# Tuning a helical minibinder against an Ogataea acetyltransferase

The target is a protein from the yeast Ogataea, annotated as containing an ESCO-type N-acetyltransferase domain. The sequence used here may be just one domain of it.

Target: MSYMQHMKSDRQLHDKYHRRAIEGIELGPTNPLLWNLIEQHQLKSGVDGKIVEVNSESPKEISVAKEFLDIVNNILSAPQDNRDWSSDPNRGKVFMFVIRNKAVGICSTERISEGKWMVYDTGELVPKQKIPLAIGISRIYVSHKYRRMGIGLRLLFAVQQHSIYGLTLTKYQIGWSQPSEFGGKLALSFNGVKHKSGKMLIPIYEER

Starting binder, 67 residues: MSEKFEQIADLMDQLPPADRAKHQRPLQQRLDNYYQLRFVNGGDTDYEAVLQSIIDEAKSTLERLRQ

Predicted structure:
């Protein structure tokens, strides 16, 4: 293989990942009805969307979710995430937002017990104070083409409604693993609190 | 996760779906009030005690439903 052919192949791979980050991930020829449909939504433009939960007993669905999360980790320059959700839904879950046959948003979660307040503007942790939490947001991402359509917030509502059977979580029981710029603004909007000092705080947890 | 919170999840699972929906809102409101008092207003309150009060109410509801 010539040096030029090798470099062209690397560029084509990078272009494919960037396109998937912008447009979402094709779910393949599998019938979308096989996915565990948990919610249906009509977006502002009249586009129909669905939220599905990844079935931990389906290798195909797990593989799609892992592929999406690998792309997210690459975009965020993040370390590999905890994937306990792939073997035990009581240890975590993955929700995806689907438009037609394309996954355009993803939220992976894990069961946790506690976290800490972080000052949003500085990233400083509030010392010594622990927050009782139930669910941690490990990764959340919406493809660029579909941003500003409320998809991130709808994924978080699904986390509240569907993370623990028989329970609807309060938003204050949900923490964040080191949010990115996109995730940080969403976290502030979703469950940020204004301390009496005037500082904005978000609840974070340390990823395992 | 607290052992008491897991117990609340088990108790809610025992409720019929319609009754479960009626109890979800008070549960959320009481937990929201805990977070407001403890972390926003700087009050001192005990998370485990709040959970125990919710457990006691859920058990009372289940006993009434069972007759």

The site is made mostly of loops. One target stretch runs from Ile164 to Thr170, offering both greasy side chains and exposed backbone, and leads into a helix carrying Tyr172 and Gln173. Another runs from Gln129 to Ala134 and includes Pro132. Strands contribute Arg111, Trp117 and Val193. The binder meets this surface mainly with its first two helices.

Every structure here is a computed model, and every effect on binding comes from calculation rather than experiment. Each design mutates the best sequence so far, called the template, and is compared with it.

## 1. M1L

Putting leucine at the binder's first position is predicted to impair binding severely. Met1 sits in a loop ahead of helix 1 and rests against the target's Arg111 and Ala134. With leucine there, the model cannot place the binder reliably, so there are no new contacts to read. Leucine is just as greasy, but shorter and branched, and may lack the flexible reach of methionine. The starting sequence remains the template.

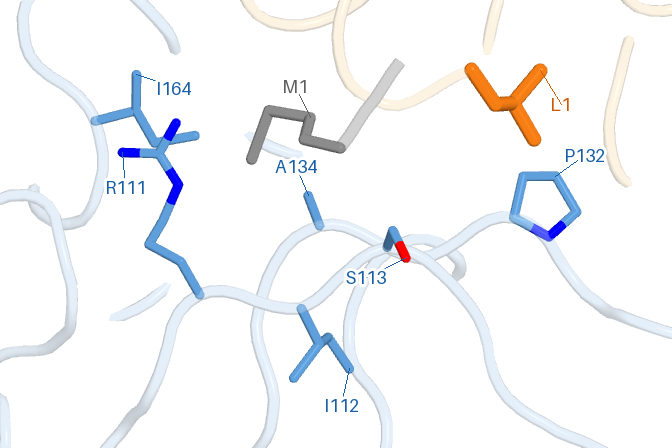
M1L overlaid on the template's pose near target Arg111, Ile112 and Ala134, with the old side chain gray, the new one orange and the target's residues blue. These views use one predicted model apiece and draw its polar contacts as dashes; only those that persist from model to model count as bonds in the text.

## 2. L31V + Y34F

This pair is expected to hurt a great deal. Both positions are on binder helix 2, where Leu31 touches the target's Thr170 and Tyr34 lies against Pro132. Valine shortens the first side chain and is less comfortable in a helix, while phenylalanine removes the hydroxyl from the second. The mutant has no dependable pose, and either change could be responsible. Neither is kept.

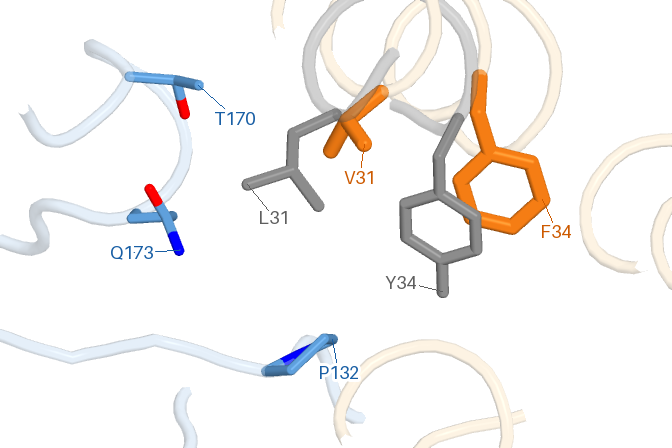
L31V + Y34F with target Pro132, Thr170 and Gln173.

## 3. F5M + L27I + D32L

Together, these mutations are predicted to be highly damaging, and the template stays as it is. Binder Phe5, on helix 1, nestles among the target's Ile164, Leu167, Leu169 and Gln173. On helix 2, Leu27 only grazes target Leu167, while Asp32 hydrogen-bonds to Thr170 and leans on Tyr172.

Methionine gives up a broad ring in a largely hydrophobic patch, and leucine at 32 cannot make a side-chain hydrogen bond. Both are plausible costs, but the binder's position becomes too uncertain to check them.

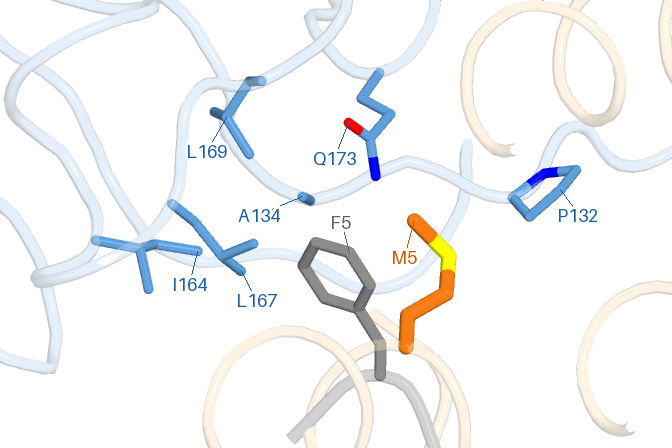
F5M overlaid on the template's pose, among target Ile164, Leu167, Leu169 and Gln173.

## 4. M1Y + Q28H + Y35V

Predicted binding falls sharply with this trio. In the template, Met1 touches target Arg111 and Ala134, and Gln28 lies along Thr168 while hydrogen-bonding to the backbone of Leu169. Binder Tyr35, on helix 2, spans the target's Ile131, Pro132, Tyr172 and Gln173, and also bonds to the Pro132 backbone.

Valine can supply neither that reach nor that bond, which makes it a natural suspect. Still, stiff rings replace flexible side chains at 1 and 28 too, and no trustworthy complex emerges to separate the effects. All three are dropped.

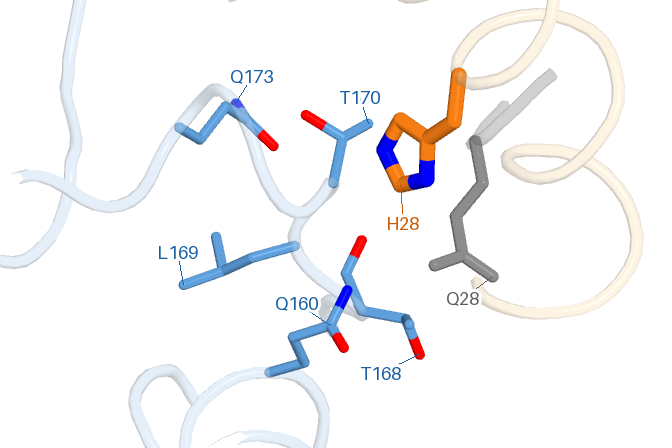
Q28H beside target Thr168, Leu169 and Thr170.

## 5. A9W + L31F

Adding these two aromatic rings is expected to hurt badly. Binder Ala9, on helix 1, sits against the target's Leu167, and Leu31 against Thr170. Larger side chains can bury more surface, but only where there is room. The model finds no convincing fit, perhaps because one or both rings crowd the target loop. The template is unchanged.

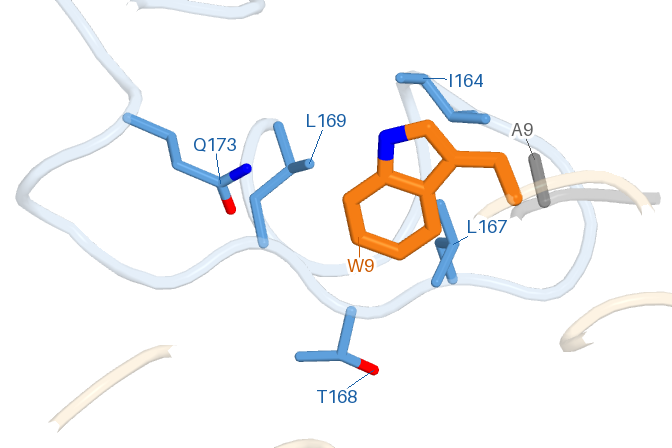
A9W overlaid on the template's pose, near target Ile164, Leu167 and Leu169.

## 6. Q28D

On its own, aspartate at 28 is predicted to impair binding greatly. The binder's Gln28 rests on target Thr168 and hydrogen-bonds to the Leu169 backbone, whereas the mutant cannot be positioned with any certainty. An amide can both donate and accept hydrogen bonds. A charged carboxylate only accepts them and is costly to pull out of water, so it probably suits this exposed backbone poorly. Gln28 stays.

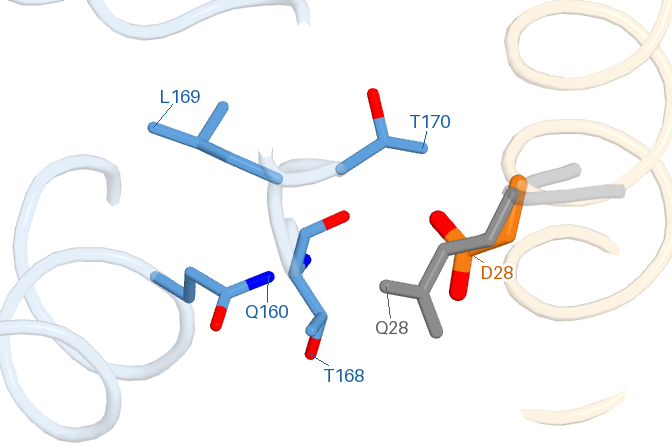
Q28D with target Gln160, Thr168, Leu169 and Thr170.

## 7. F39N

This mutation is predicted to be very damaging and is discarded. Binder Phe39, toward the end of helix 2, fits against the target's Trp117, Gln129, Ile131 and Pro132. That mostly nonpolar surface is a natural partner for a flat hydrophobic ring. Asparagine is small and polar and would likely leave it poorly covered, which could explain why the complex is no longer well defined.

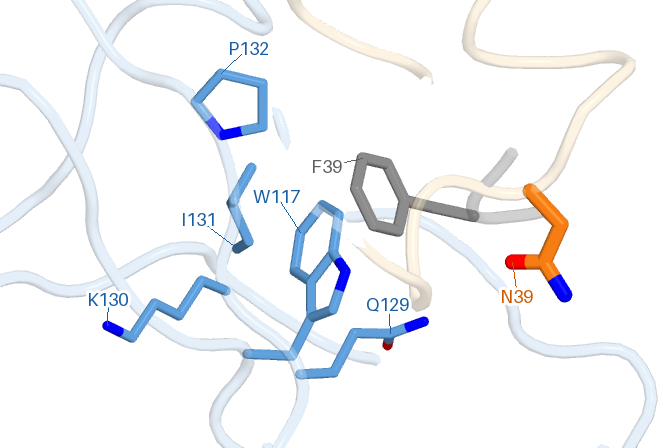
F39N overlaid on the template's pose, facing target Trp117, Gln129, Ile131 and Pro132.

## 8. Y47L

A large loss of binding is predicted for leucine at 47. Tyr47 reaches from binder helix 3 to the target's Pro132, joining the rings of Tyr34, Tyr35 and Phe39 around it. Aromatic faces pack well against proline, and leucine keeps the greasiness without the face. With no reliable model of the mutant, that remains an inference, and Tyr47 may also help support the binder's own fold. The tyrosine is retained.

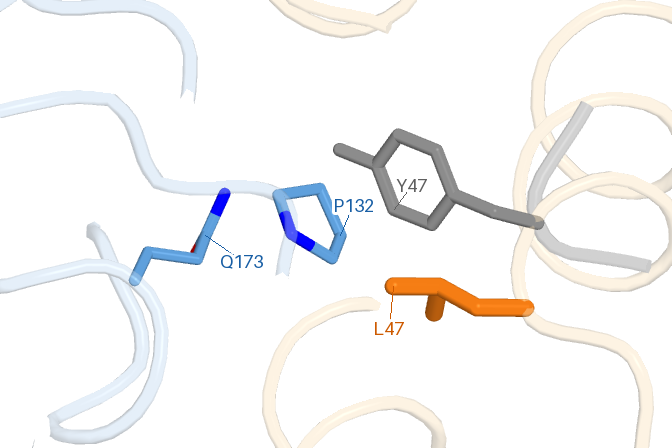
Y47L near target Pro132 and Gln173.

## 9. R20Q + F39H

The combination is expected to hurt considerably, so the template stands. Binder Arg20, early in helix 2, lies over the target's Gly166, and glutamine shortens it and removes its charge. Histidine keeps a ring at 39, but a smaller, more polar one for the patch around target Trp117 and Ile131. The binding mode becomes uncertain. That fits the result for F39N, although R20Q may contribute.

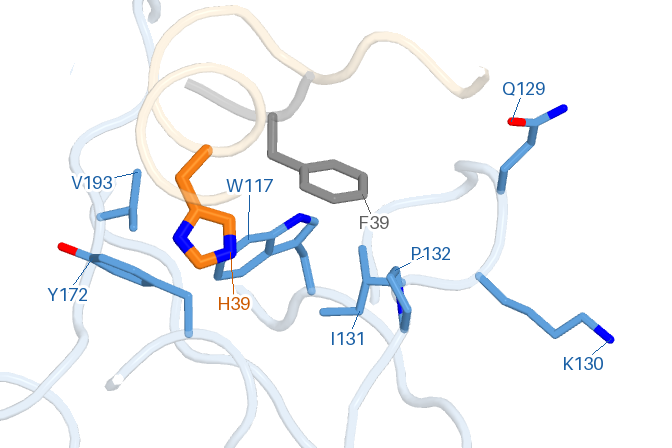
F39H with target Trp117, Gln129, Ile131 and Pro132.

## 10. Q36E

Glutamate at 36 is predicted to improve binding greatly, and this design becomes the template. On binder helix 2, Gln36 hydrogen-bonds to the target's Tyr172. Glu36 instead packs against that tyrosine. Farther away, binder Met1 gains a backbone-to-backbone hydrogen bond with target Ile112, while Glu6 loses its salt bridge to Arg111.

These contacts do not account for so large a gain. The side chain keeps nearly the same shape, so its new negative charge may be what matters.

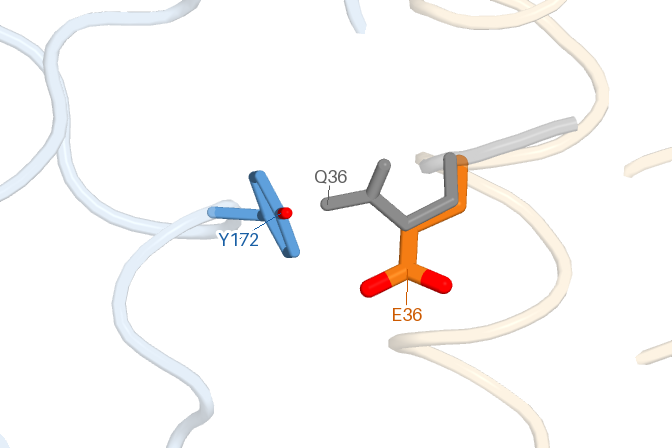
Q36E beside target Tyr172.

## 11. F5Y + Y35K + R38F

Against the new template, this set is predicted to be strongly damaging. Binder Phe5 now contacts target Leu167, Leu169 and Gln173, and tyrosine adds a hydroxyl to that largely greasy setting. Lysine replaces the Tyr35 ring, which bridges Pro132 and Tyr172, with a flexible charged chain. Arg38, on helix 2, merely brushes target Gln129.

The model settles on no clear arrangement. Losing Tyr35 is a likely cause, as in design 4, but again it is not isolated. None of these carries forward.

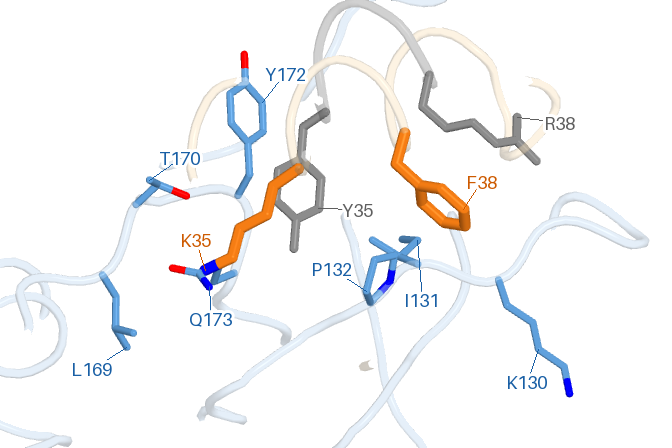
Y35K + R38F overlaid on the template's pose, near target Ile131, Pro132, Tyr172 and Gln173.

## 12. Q24E

Turning this glutamine into glutamate is expected to hurt severely. Binder Gln24, on helix 2, hydrogen-bonds to the backbone of target Gly166 and Thr168 and rests on Leu167. The mutant yields no credible pose, probably because it loses the amide's donor group and puts a charge near backbone carbonyls.

Chemically this is the same swap as Q36E, but here the partner is backbone rather than a tyrosine side chain. The template keeps Gln24.

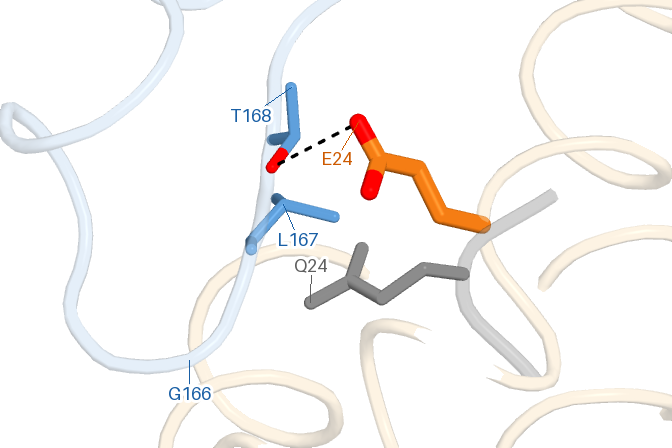
Q24E facing target Gly166, Leu167 and Thr168.

## 13. R38F + F39H

These neighboring mutations are predicted to impair binding substantially and are set aside. Binder Arg38 has only a glancing contact with target Gln129, while Phe39 covers the Trp117, Ile131 and Pro132 patch. The mutant's placement is unreliable, so an added ring at 38 does not appear to make up for histidine at 39. Each more polar replacement of Phe39 so far has fared poorly, though only F39N stands alone.

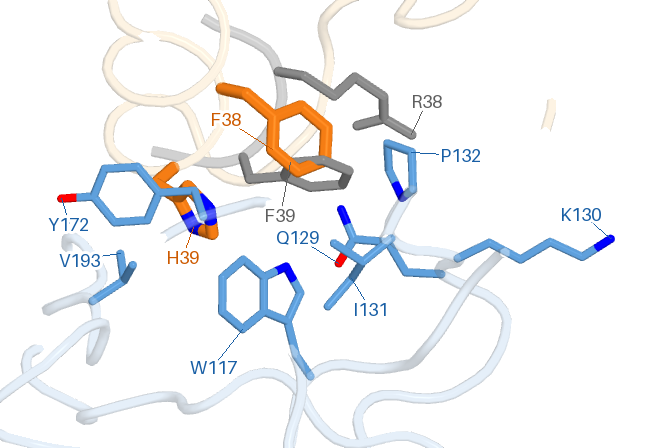
R38F + F39H near target Trp117, Gln129, Ile131 and Pro132.

## 14. Q28N + D32N

This pair is predicted to be advantageous and is adopted into the template. In the Q36E model, binder Gln28 only packs against target Thr168. Asn28 hydrogen-bonds to the Thr168 backbone and touches Thr170. Asn32 keeps the Tyr172 contact of Asp32 and adds one with Thr170. Nearby, binder Gln24 gains packing on Thr168 but loses its bond to the Gly166 backbone.

Asparagine is about the size of aspartate, so the contrast with Q28D suggests that charge or the missing donor, more than length, was the trouble there. The background differs, however, and the two mutations share the credit.

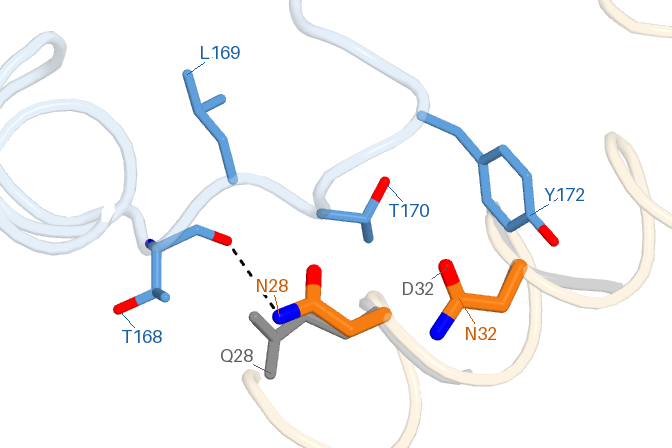
Q28N + D32N along target Thr168, Leu169, Thr170 and Tyr172.

## 15. S2N + A9I + Q24N

These three are expected to help, and all are kept. Binder Ser2, in the opening loop, has no steady partner, and Asn2 only skims target Ser113. Ile9 holds the Leu167 contact of Ala9 and extends to Ile164. Asn24 keeps the bond to the Thr168 backbone and the contact with Leu167, and it restores the bond to Gly166, though it no longer packs on Thr168.

Binder Phe5 also picks up target Ile164. Met1 shifts onto Ile112 and Ser113, leaving Ala134 and Ile164 and giving up its backbone bond to Ile112. Fuller hydrophobic packing and a well-placed amide are both reasonable explanations, but no mutation is isolated.

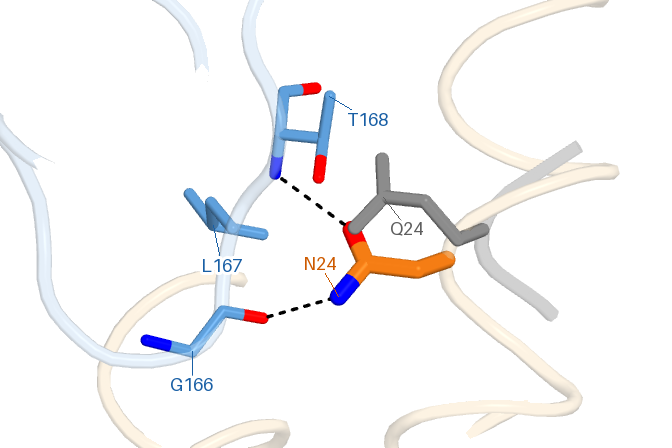
Q24N against target Gly166, Leu167 and Thr168.

## The resulting binder

The best design overall is design 15, which carries S2N + A9I + Q24N + Q28N + D32N + Q36E. Its predicted binding is far better than that of the starting sequence, and its interface is modelled with confidence.

Final binder: MNEKFEQIIDLMDQLPPADRAKHNRPLNQRLNNYYELRFVNGGDTDYEAVLQSIIDEAKSTLERLRQ

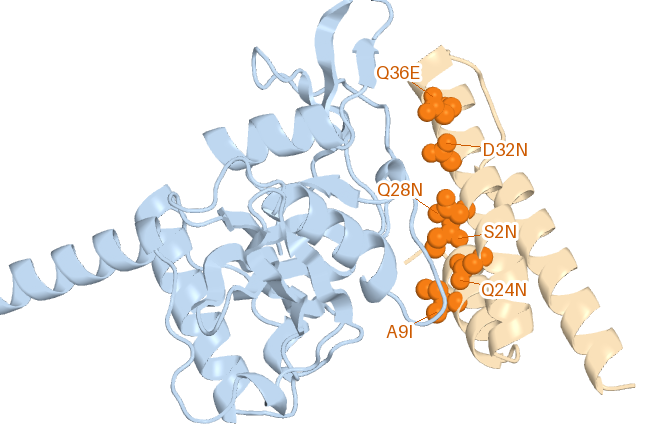
The whole final complex, with the target pale blue, the binder pale orange and the side chains that differ from the start as orange spheres.

## What this target wants

The predictions favor aromatic rings around the target's Pro132, supplied by binder Tyr34, Tyr35, Phe39 and Tyr47. The evidence is most direct for Phe39 and Tyr47, where single mutations to asparagine and leucine are predicted to be very costly.

Around target Ile164 and Leu167, the models favor hydrophobic side chains of suitable size: Phe5, Ile9 and the untested Met12. Isoleucine at 9 belongs to an improved design and tryptophan to a much poorer one, each alongside other mutations. Near target Arg111, methionine is preferred to leucine at binder position 1.

Along the target backbone from Gly166 to Leu169, the predictions favor neutral amides at binder positions 24 and 28, with asparagine at both in the best design. Beside Tyr172 they favor Glu36, the one gain traced to a single mutation, with Asn32 nearby.

On these predictions, the main things to avoid are acids at 24 and 28, polar replacements for Phe39, and stripping away the rings that surround Pro132.